# Mutations in an antibody Fv against a bacterial NifU family protein

A loop proline, next to a tryptophan, was the landmark of this site on a bacterial NifU family protein. In the starting antibody Fv, the heavy chain gathered around that loop, while the light chain lay against helices rich in methionine and other nonpolar residues. All structures and binding effects described here came from computational prediction, not laboratory measurement.

Target sequence: MGEVLSKEDLVREFLESIKPALLRHEGDVELHKIEDNVIYLKFNGACVDCNVRPESMFPMLKMMLMNKFPWVKDVVDLTV

Starting Fv: VH: EVQLQQSGPELVKPGASVKMSCKASGYEFTHYLMHWVKQKPGQGLEWIGYINPEKGTAKYNEKFKGKATLTSDKSSSTAYMELSSLASEDSAVYYCARDGDTPDEYYWGQGTLVTVSA VL: NIMMTQSPSSLAVSAGEKVTMSCKSSQSLLFEEFGINFLAWYQQKPGQSPKLLIYWGSTRKSGVPDRFTGSGSGTDFTLTISSVQAEDLAVYYCHQPLWDDTFGGGTKLEIK

In silico complex, binder last:
Amino acid sequence: MGEVLSKEDLVREFLESIKPALLRHEGDVELHKIEDNVIYLKFNGACVDCNVRPESMFPMLKMMLMNKFPWVKDVVDLTV
Amino acid sequence: EVQLQQSGPELVKPGASVKMSCKASGYEFTHYLMHWVKQKPGQGLEWIGYINPEKGTAKYNEKFKGKATLTSDKSSSTAYMELSSLASEDSAVYYCARDGDTPDEYYWGQGTLVTVSA
Amino acid sequence: NIMMTQSPSSLAVSAGEKVTMSCKSSQSLLFEEFGINFLAWYQQKPGQSPKLLIYWGSTRKSGVPDRFTGSGSGTDFTLTISSVQAEDLAVYYCHQPLWDDTFGGGTKLEIK
């Protein structure tokens, strides 16, 4: 390996790994940006307007990301 | 290529302390937690804890609080574990292990054998 | 702390036989909104470091043979090897990675 993966690359790889679980809700998530060690996410698809996203799906994803990556200060849901 | 190179075997007397190292290469050291795992010969795996190399903070299995001390050095990409007040039950192979790319996966070091002998 | 209990502690079978081993956790490992059980199965062959077989309860890691199947949910999990081969001689561990990473005590599989 000649090049170290960026923080963005690592987060995108993680998000790809959980997409099968999100497809059960006909939803998708993408990395919008990382700024000052804060991850900004944007959800797409059918579950954008349902209460599952803000009440359980996003909080769980935030916990997974913060437990996975030592540098993460916060995770923000930009979907609105 | 991700590599975790652990320090060599230790033969120590009861009551002594030992500090072992795990040198990481092939990735950005502060992007992943570094875990430590104990395995006594012919026995199972016990999670000791992890070091957060970005923040310098450690988390411990309650069983190992007061026994193990986990630290790291960003500048050398090296994690350390010190074991204190060694007894015969501390004789084991100790692994460092980085979180892998697959969920719940680890990339393991080769292990450091610690033998506590009177 | 989450307790992880594996059974049996050891078993011996002939090549080609089906093997089933159990892992029980003291707390549910199911996160319902994702449909994910945070439970993995590791294989450790003699003289080697542990290798991931199954994650999220039932998902095989790339390259793991189809004869390995993880099943169960919540607190009760099973690893099944449908037709044991000689190279499957190993100790098998269940593992949960969330709070205090916890391994089960292991199930040693021997081939007669």

Numbering ran sequentially along each chain rather than following an antibody scheme. Each variant was compared with the template, the best design at that point.

## Valine in place of heavy-chain Asp101

Valine at this CDR-H3 position was predicted to be highly favorable for binding. The aspartate had made no stable contact, whereas valine rested against target Glu13 and Phe14. Heavy-chain Asp99 also gained a salt bridge to target Lys68.

The mutation plausibly removed a negative charge from beside a glutamate while giving the phenylalanine a nonpolar partner. This variant became the template.

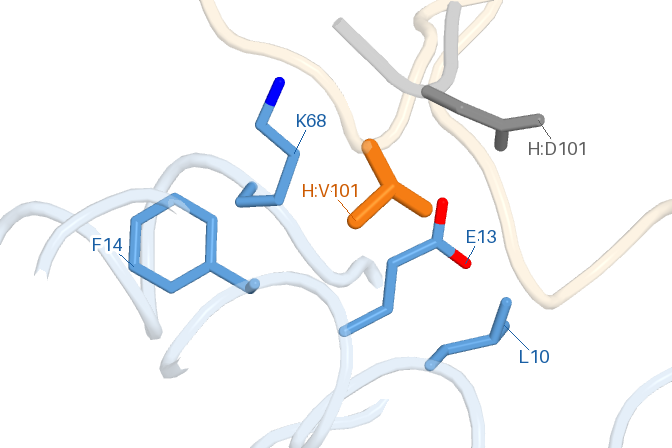
Valine (orange) in place of heavy-chain Asp101 (gray), with target Leu10, Glu13, Phe14 and Lys68 in blue. Each close-up shows one of several predicted models, with close polar atoms joined by dashes; the text goes by what most predictions agree on, which may be fewer bonds.

## Glutamate in place of heavy-chain Asp99

The variant with glutamate at this CDR-H3 position was expected to bind about as strongly as the template. Both acids formed the salt bridge to target Lys68, and the longer one also lay against that lysine. Heavy-chain His31 picked up target Trp71. Either length apparently delivered the charge, and Asp99 stayed.

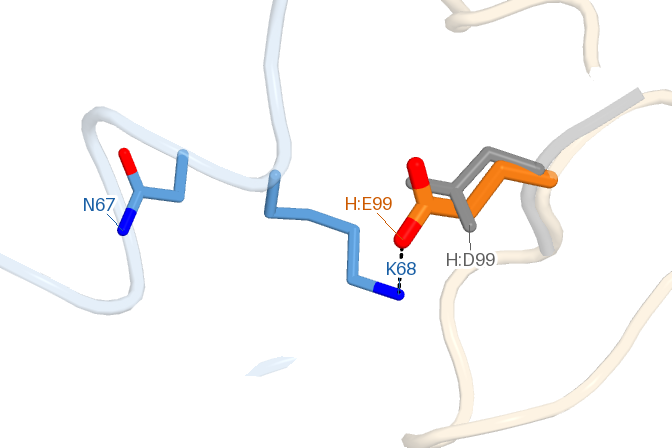
Glutamate in place of heavy-chain Asp99, with target Asn67 and Lys68.

## Proline in place of heavy-chain Thr30

Against the template, proline here in CDR-H1 was predicted to make a poorer binder. Threonine had grazed target Pro70 and Trp71, and proline grazed only Pro70. Heavy-chain His31 traded target Leu10 for Trp71, while heavy-chain Glu28 reached target Val4. Proline restricts the backbone and may have shifted the loop, and the mutation was dropped.

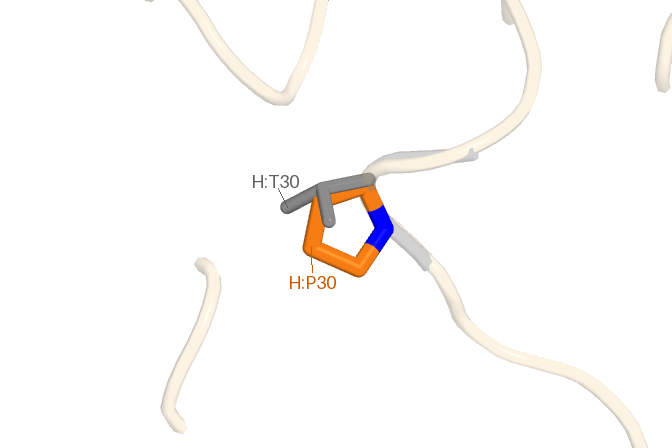
Proline in place of heavy-chain Thr30, with no target residue near enough to draw.

## Asparagine in place of heavy-chain Val101

Asparagine at this CDR-H3 position was computed to be unfavorable. It kept valine's contact with target Glu13 but lost Phe14, and the salt bridge from heavy-chain Asp99 to target Lys68 disappeared. New contacts from heavy-chain His31 to target Trp71 and light-chain Phe31 to target Ser56 did not compensate. A polar amide probably suited the aromatic ring less well than valine, which was retained.

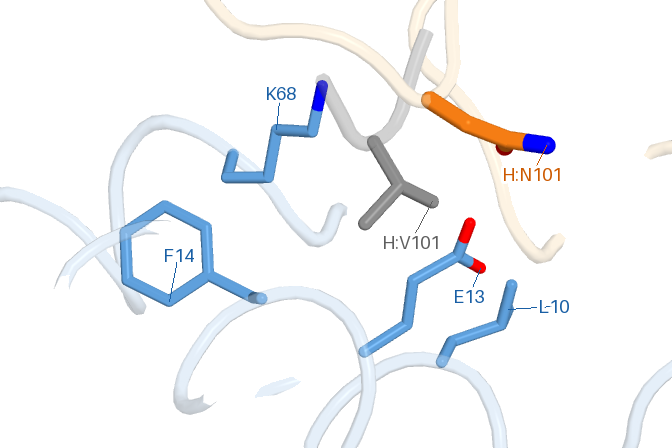
Asparagine in place of heavy-chain Val101, with target Leu10, Glu13, Phe14 and Lys68.

## Asparagine in place of heavy-chain Tyr27

The variant with asparagine at this CDR-H1 position was predicted to bind much less strongly. Tyrosine had only brushed target Val4, and the variant could not be placed reliably on the target, so contacts did not explain the loss. The ring may have supported the loop's own shape. Tyr27 stayed.

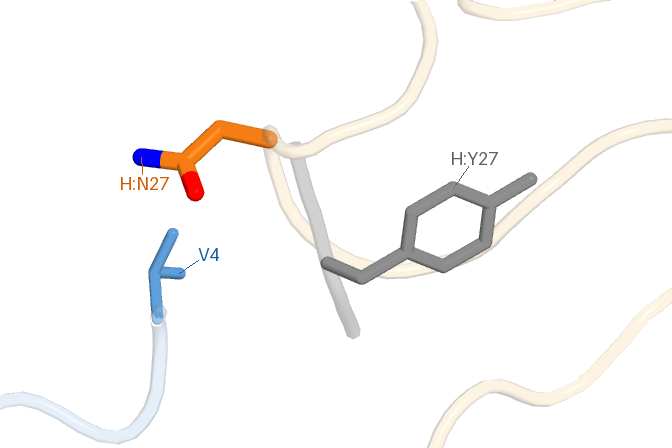
Asparagine in place of heavy-chain Tyr27, laid onto the template's pose, with target Val4.

## Tyrosine in place of heavy-chain Glu54

Compared with the template, tyrosine here in CDR-H2 was predicted to make a better binder. Like glutamate, it lay against target Pro70 and Trp71, and it added a hydrogen bond to target Asn37. Heavy-chain Lys55 lost its hydrogen bond to the backbone of target Val72.

An aromatic ring is a good partner for proline and tryptophan, and together with the new bond this probably outweighed the loss. The variant, carrying Val101 and Tyr54, became the template.

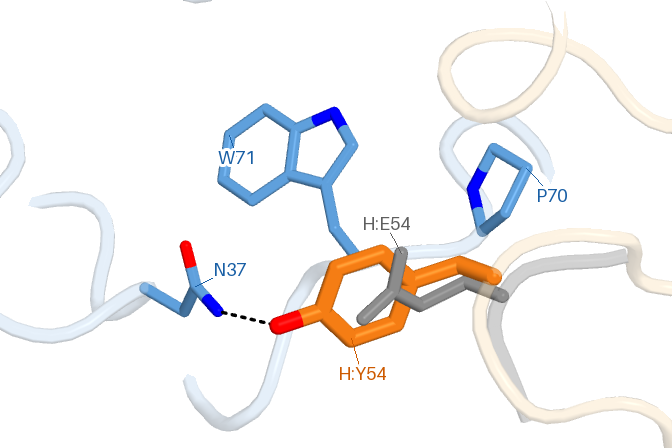
Tyrosine in place of heavy-chain Glu54, with target Asn37, Pro70 and Trp71.

## Tyrosine in place of heavy-chain His31

Tyrosine at this CDR-H1 position had essentially no predicted effect. It kept histidine's contacts with target Ser6, Lys7 and Leu10 and added Trp71, but gave up a hydrogen bond to the Leu5 backbone. Target Ile18 passed from light-chain Trp56 to light-chain Phe34. Gains and losses seemed to cancel, and His31 remained.

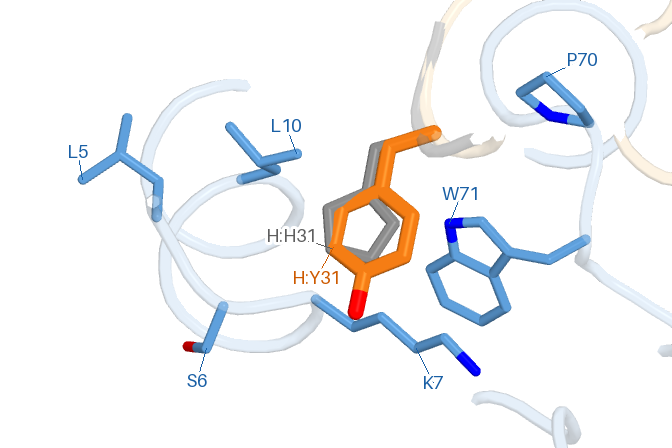
Tyrosine in place of heavy-chain His31, with target Leu5, Ser6, Lys7, Leu10 and Trp71.

## Leucine in place of light-chain Phe31

The variant with leucine at this CDR-L1 position was modelled as binding about as strongly. Phenylalanine had met target Met60 and Met63, whereas leucine met Met60 and Met64. Light-chain Phe34 also reached target Leu61. The flexible methionines probably accommodated either nonpolar shape, and the template was unchanged.

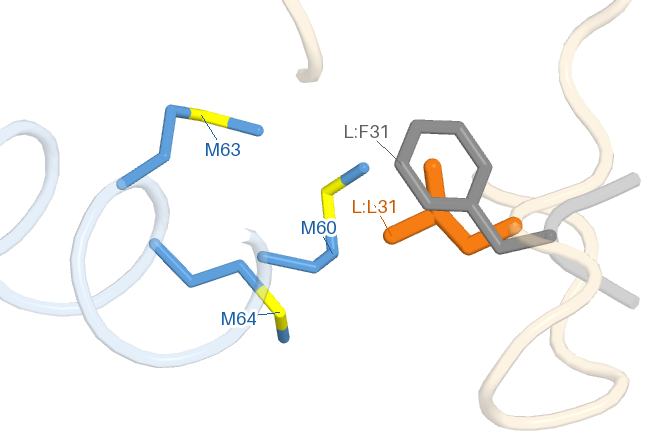
Leucine in place of light-chain Phe31, with target Met60, Met63 and Met64.

## Aspartate in place of heavy-chain Asn52

Against the template, aspartate here in CDR-H2 was predicted to make a far poorer binder. It still touched target Pro70 but lost asparagine's hydrogen bond to that residue's backbone. Heavy-chain Pro53 also lost contact with Pro70, although heavy-chain His31 gained target Trp71.

A proline's backbone offers only a carbonyl oxygen for hydrogen bonding. Asparagine can donate to it, while charged aspartate cannot and may be repelled, which probably made this small change so costly. Asn52 was kept.

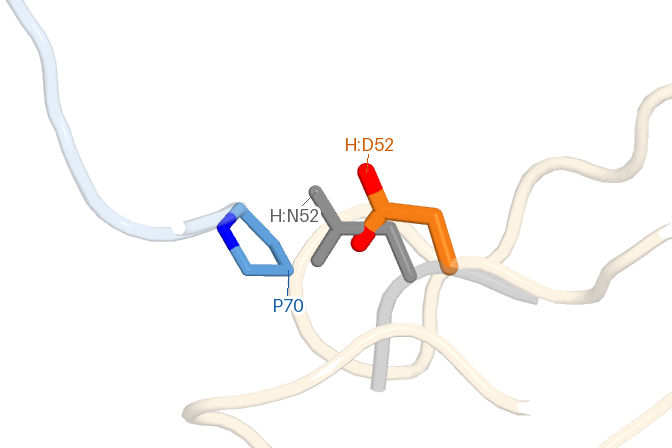
Aspartate in place of heavy-chain Asn52, with target Pro70.

## Leucine in place of heavy-chain Tyr32

Leucine at this CDR-H1 position was computed to be roughly neutral. Tyrosine had leaned on target Leu10, and leucine met target Phe69 instead. One nonpolar contact apparently stood in for another, and the mutation was not carried forward.

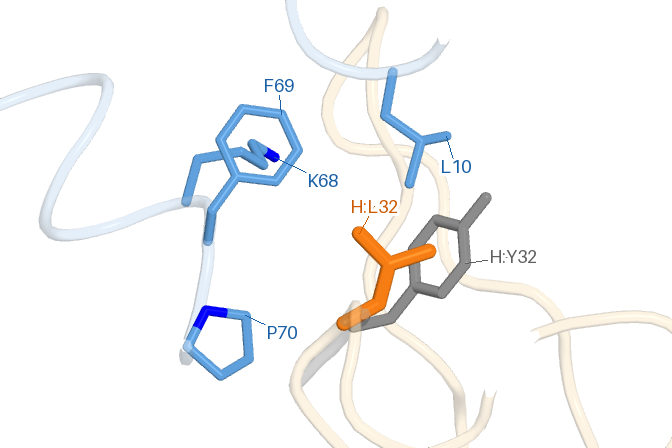
Leucine in place of heavy-chain Tyr32, with target Leu10, Lys68, Phe69 and Pro70.

## Lysine in place of heavy-chain Thr102

The variant with lysine at this CDR-H3 position was expected to bind much as the template did. Threonine had skimmed target Lys68, and lysine skimmed both Lys68 and Glu13 without forming a salt bridge. The charge probably sat too loosely to matter, and Thr102 stayed.

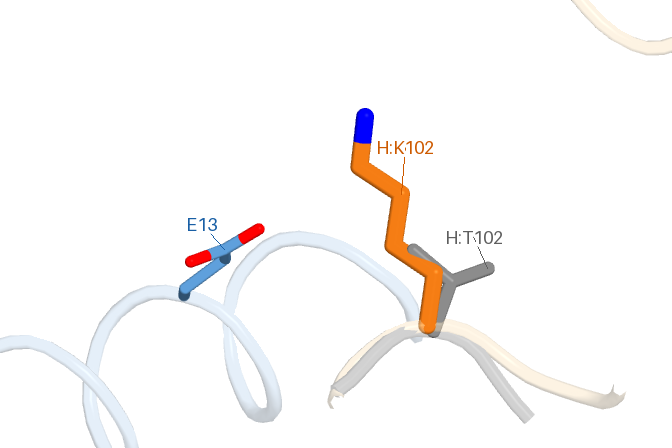
Lysine in place of heavy-chain Thr102, with target Glu13.

## Glutamate in place of heavy-chain Asp99, revisited

Against the template that now carried heavy-chain Tyr54, glutamate was again predicted to leave binding about unchanged. As before, it preserved the salt bridge to target Lys68 and added contact with that residue. Charge seemed to matter more than reach, and aspartate remained.

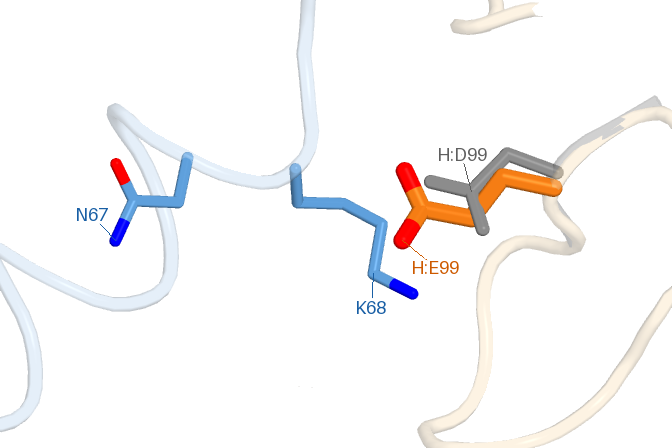
Glutamate in place of heavy-chain Asp99, alongside target Asn67 and Lys68.

## Glycine in place of heavy-chain Val101

Glycine at this CDR-H3 position was predicted to be highly unfavorable. In this template, valine nestled among target Leu10, Glu13, Phe14 and Phe69, whereas glycine made only faint contact with Phe14.

Removing the side chain probably left this largely nonpolar patch uncovered and may have loosened the loop. Read alongside aspartate and asparagine, the result suggested that valine contributed nonpolar bulk beyond simply lacking a charge. Val101 was kept.

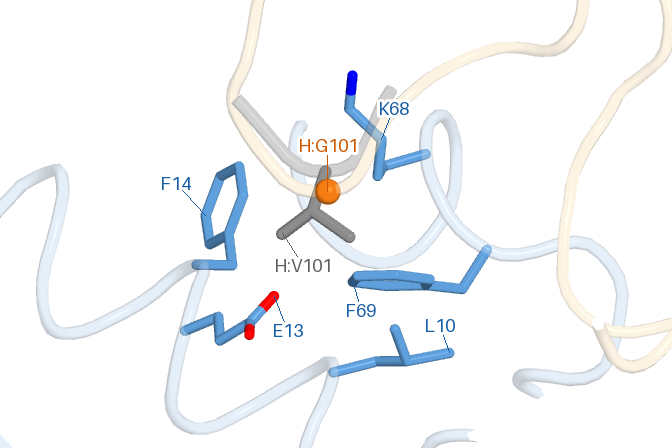
Glycine in place of heavy-chain Val101, with target Leu10, Glu13, Phe14, Lys68 and Phe69.

## Glutamine in place of light-chain Glu33

The variant with glutamine at this CDR-L1 position was predicted to bind about equally well. Both residues touched target Ser56 and used their backbone to hydrogen-bond with target His25. Neither interaction appeared to need the negative charge, and the template kept Glu33.

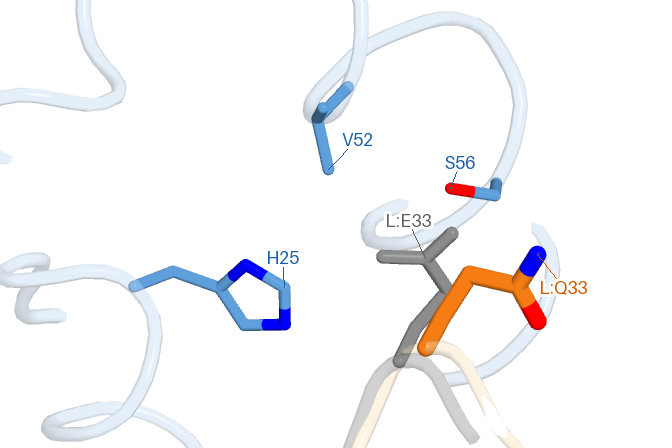
Glutamine in place of light-chain Glu33, with target His25, Val52 and Ser56.

## Proline in place of light-chain Gly35

Relative to the template, proline here in CDR-L1 was expected to give a comparable binder. Glycine had scarcely reached target Arg24, while proline rested against it and made a backbone hydrogen bond to it. Light-chain Phe34 gained a backbone hydrogen bond to target His25. The contacts did not explain why these additions brought no benefit. Gly35 stayed.

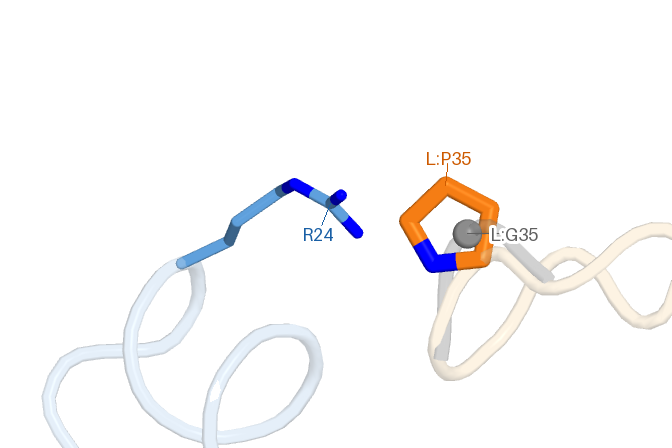
Proline in place of light-chain Gly35, with target Arg24.

## Serine in place of heavy-chain Thr102

Serine at this CDR-H3 position had no appreciable computed effect. A glancing contact with target Lys68 gave way to equally slight ones with Glu13 and Ser17, and light-chain Glu33 gained a hydrogen bond to target Ser56. As with lysine, the position seemed peripheral, and threonine was retained.

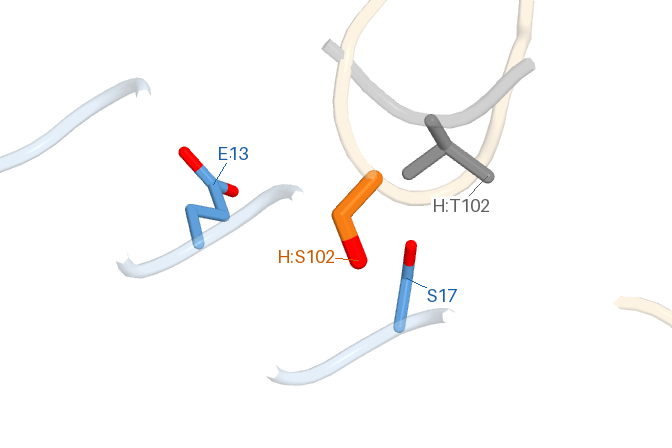
Serine in place of heavy-chain Thr102, with target Glu13 and Ser17.

## Phenylalanine in place of light-chain Gly35

The variant with phenylalanine at this CDR-L1 position was predicted to bind about as strongly as the template. Like proline, it replaced glycine's marginal touch on target Arg24 with closer contact and a backbone hydrogen bond. Contact with a flexible, possibly exposed arginine may have been worth little, and the mutation was not adopted.

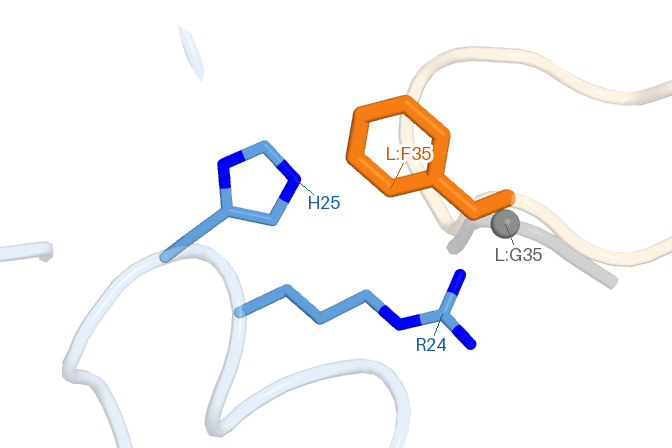
Phenylalanine in place of light-chain Gly35, with target Arg24 and His25.

## The resulting design and the target's preferences

The best design carried valine in place of heavy-chain Asp101 and tyrosine in place of heavy-chain Glu54. It was predicted to bind far better than the starting Fv, although confidence in its modelled interface was moderate.

Final Fv: VH: EVQLQQSGPELVKPGASVKMSCKASGYEFTHYLMHWVKQKPGQGLEWIGYINPYKGTAKYNEKFKGKATLTSDKSSSTAYMELSSLASEDSAVYYCARDGVTPDEYYWGQGTLVTVSA VL: NIMMTQSPSSLAVSAGEKVTMSCKSSQSLLFEEFGINFLAWYQQKPGQSPKLLIYWGSTRKSGVPDRFTGSGSGTDFTLTISSVQAEDLAVYYCHQPLWDDTFGGGTKLEIK

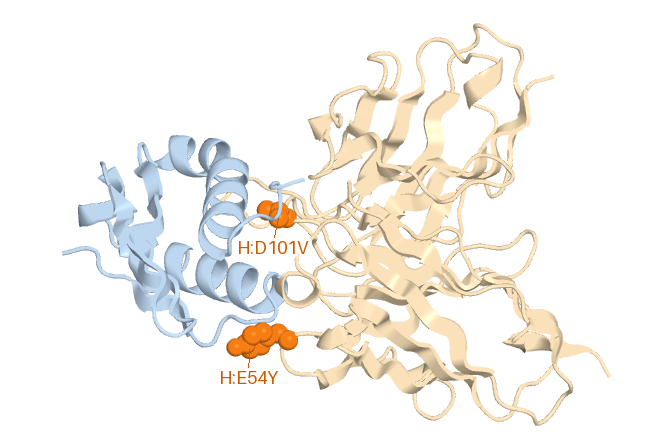
The final complex, with the target pale blue, the binder pale orange and the side chains that differ from the start as orange spheres.

On the heavy chain, the predictions favored a nonpolar side chain such as valine at 101, facing target Leu10, Phe14 and Phe69. Around target Pro70, they favored a hydrogen-bond donor at heavy-chain 52 and tyrosine at 54, which also reached target Trp71 and Asn37. Either acid at heavy-chain 99 paired with target Lys68.

Light-chain Phe31, Phe34, Ile36, Phe38 and Trp56 covered the target's helices with nonpolar side chains, though only Phe31 was varied, and leucine served about as well. The mutations tried at heavy-chain 31, 32 and 102 and light-chain 33 and 35 made little predicted difference, even when they added contacts.

The predictions argued against aspartate, asparagine or glycine at heavy-chain 101 and against aspartate at heavy-chain 52. They also favored keeping heavy-chain Tyr27 over asparagine and Thr30 over proline, however little those residues touched the target.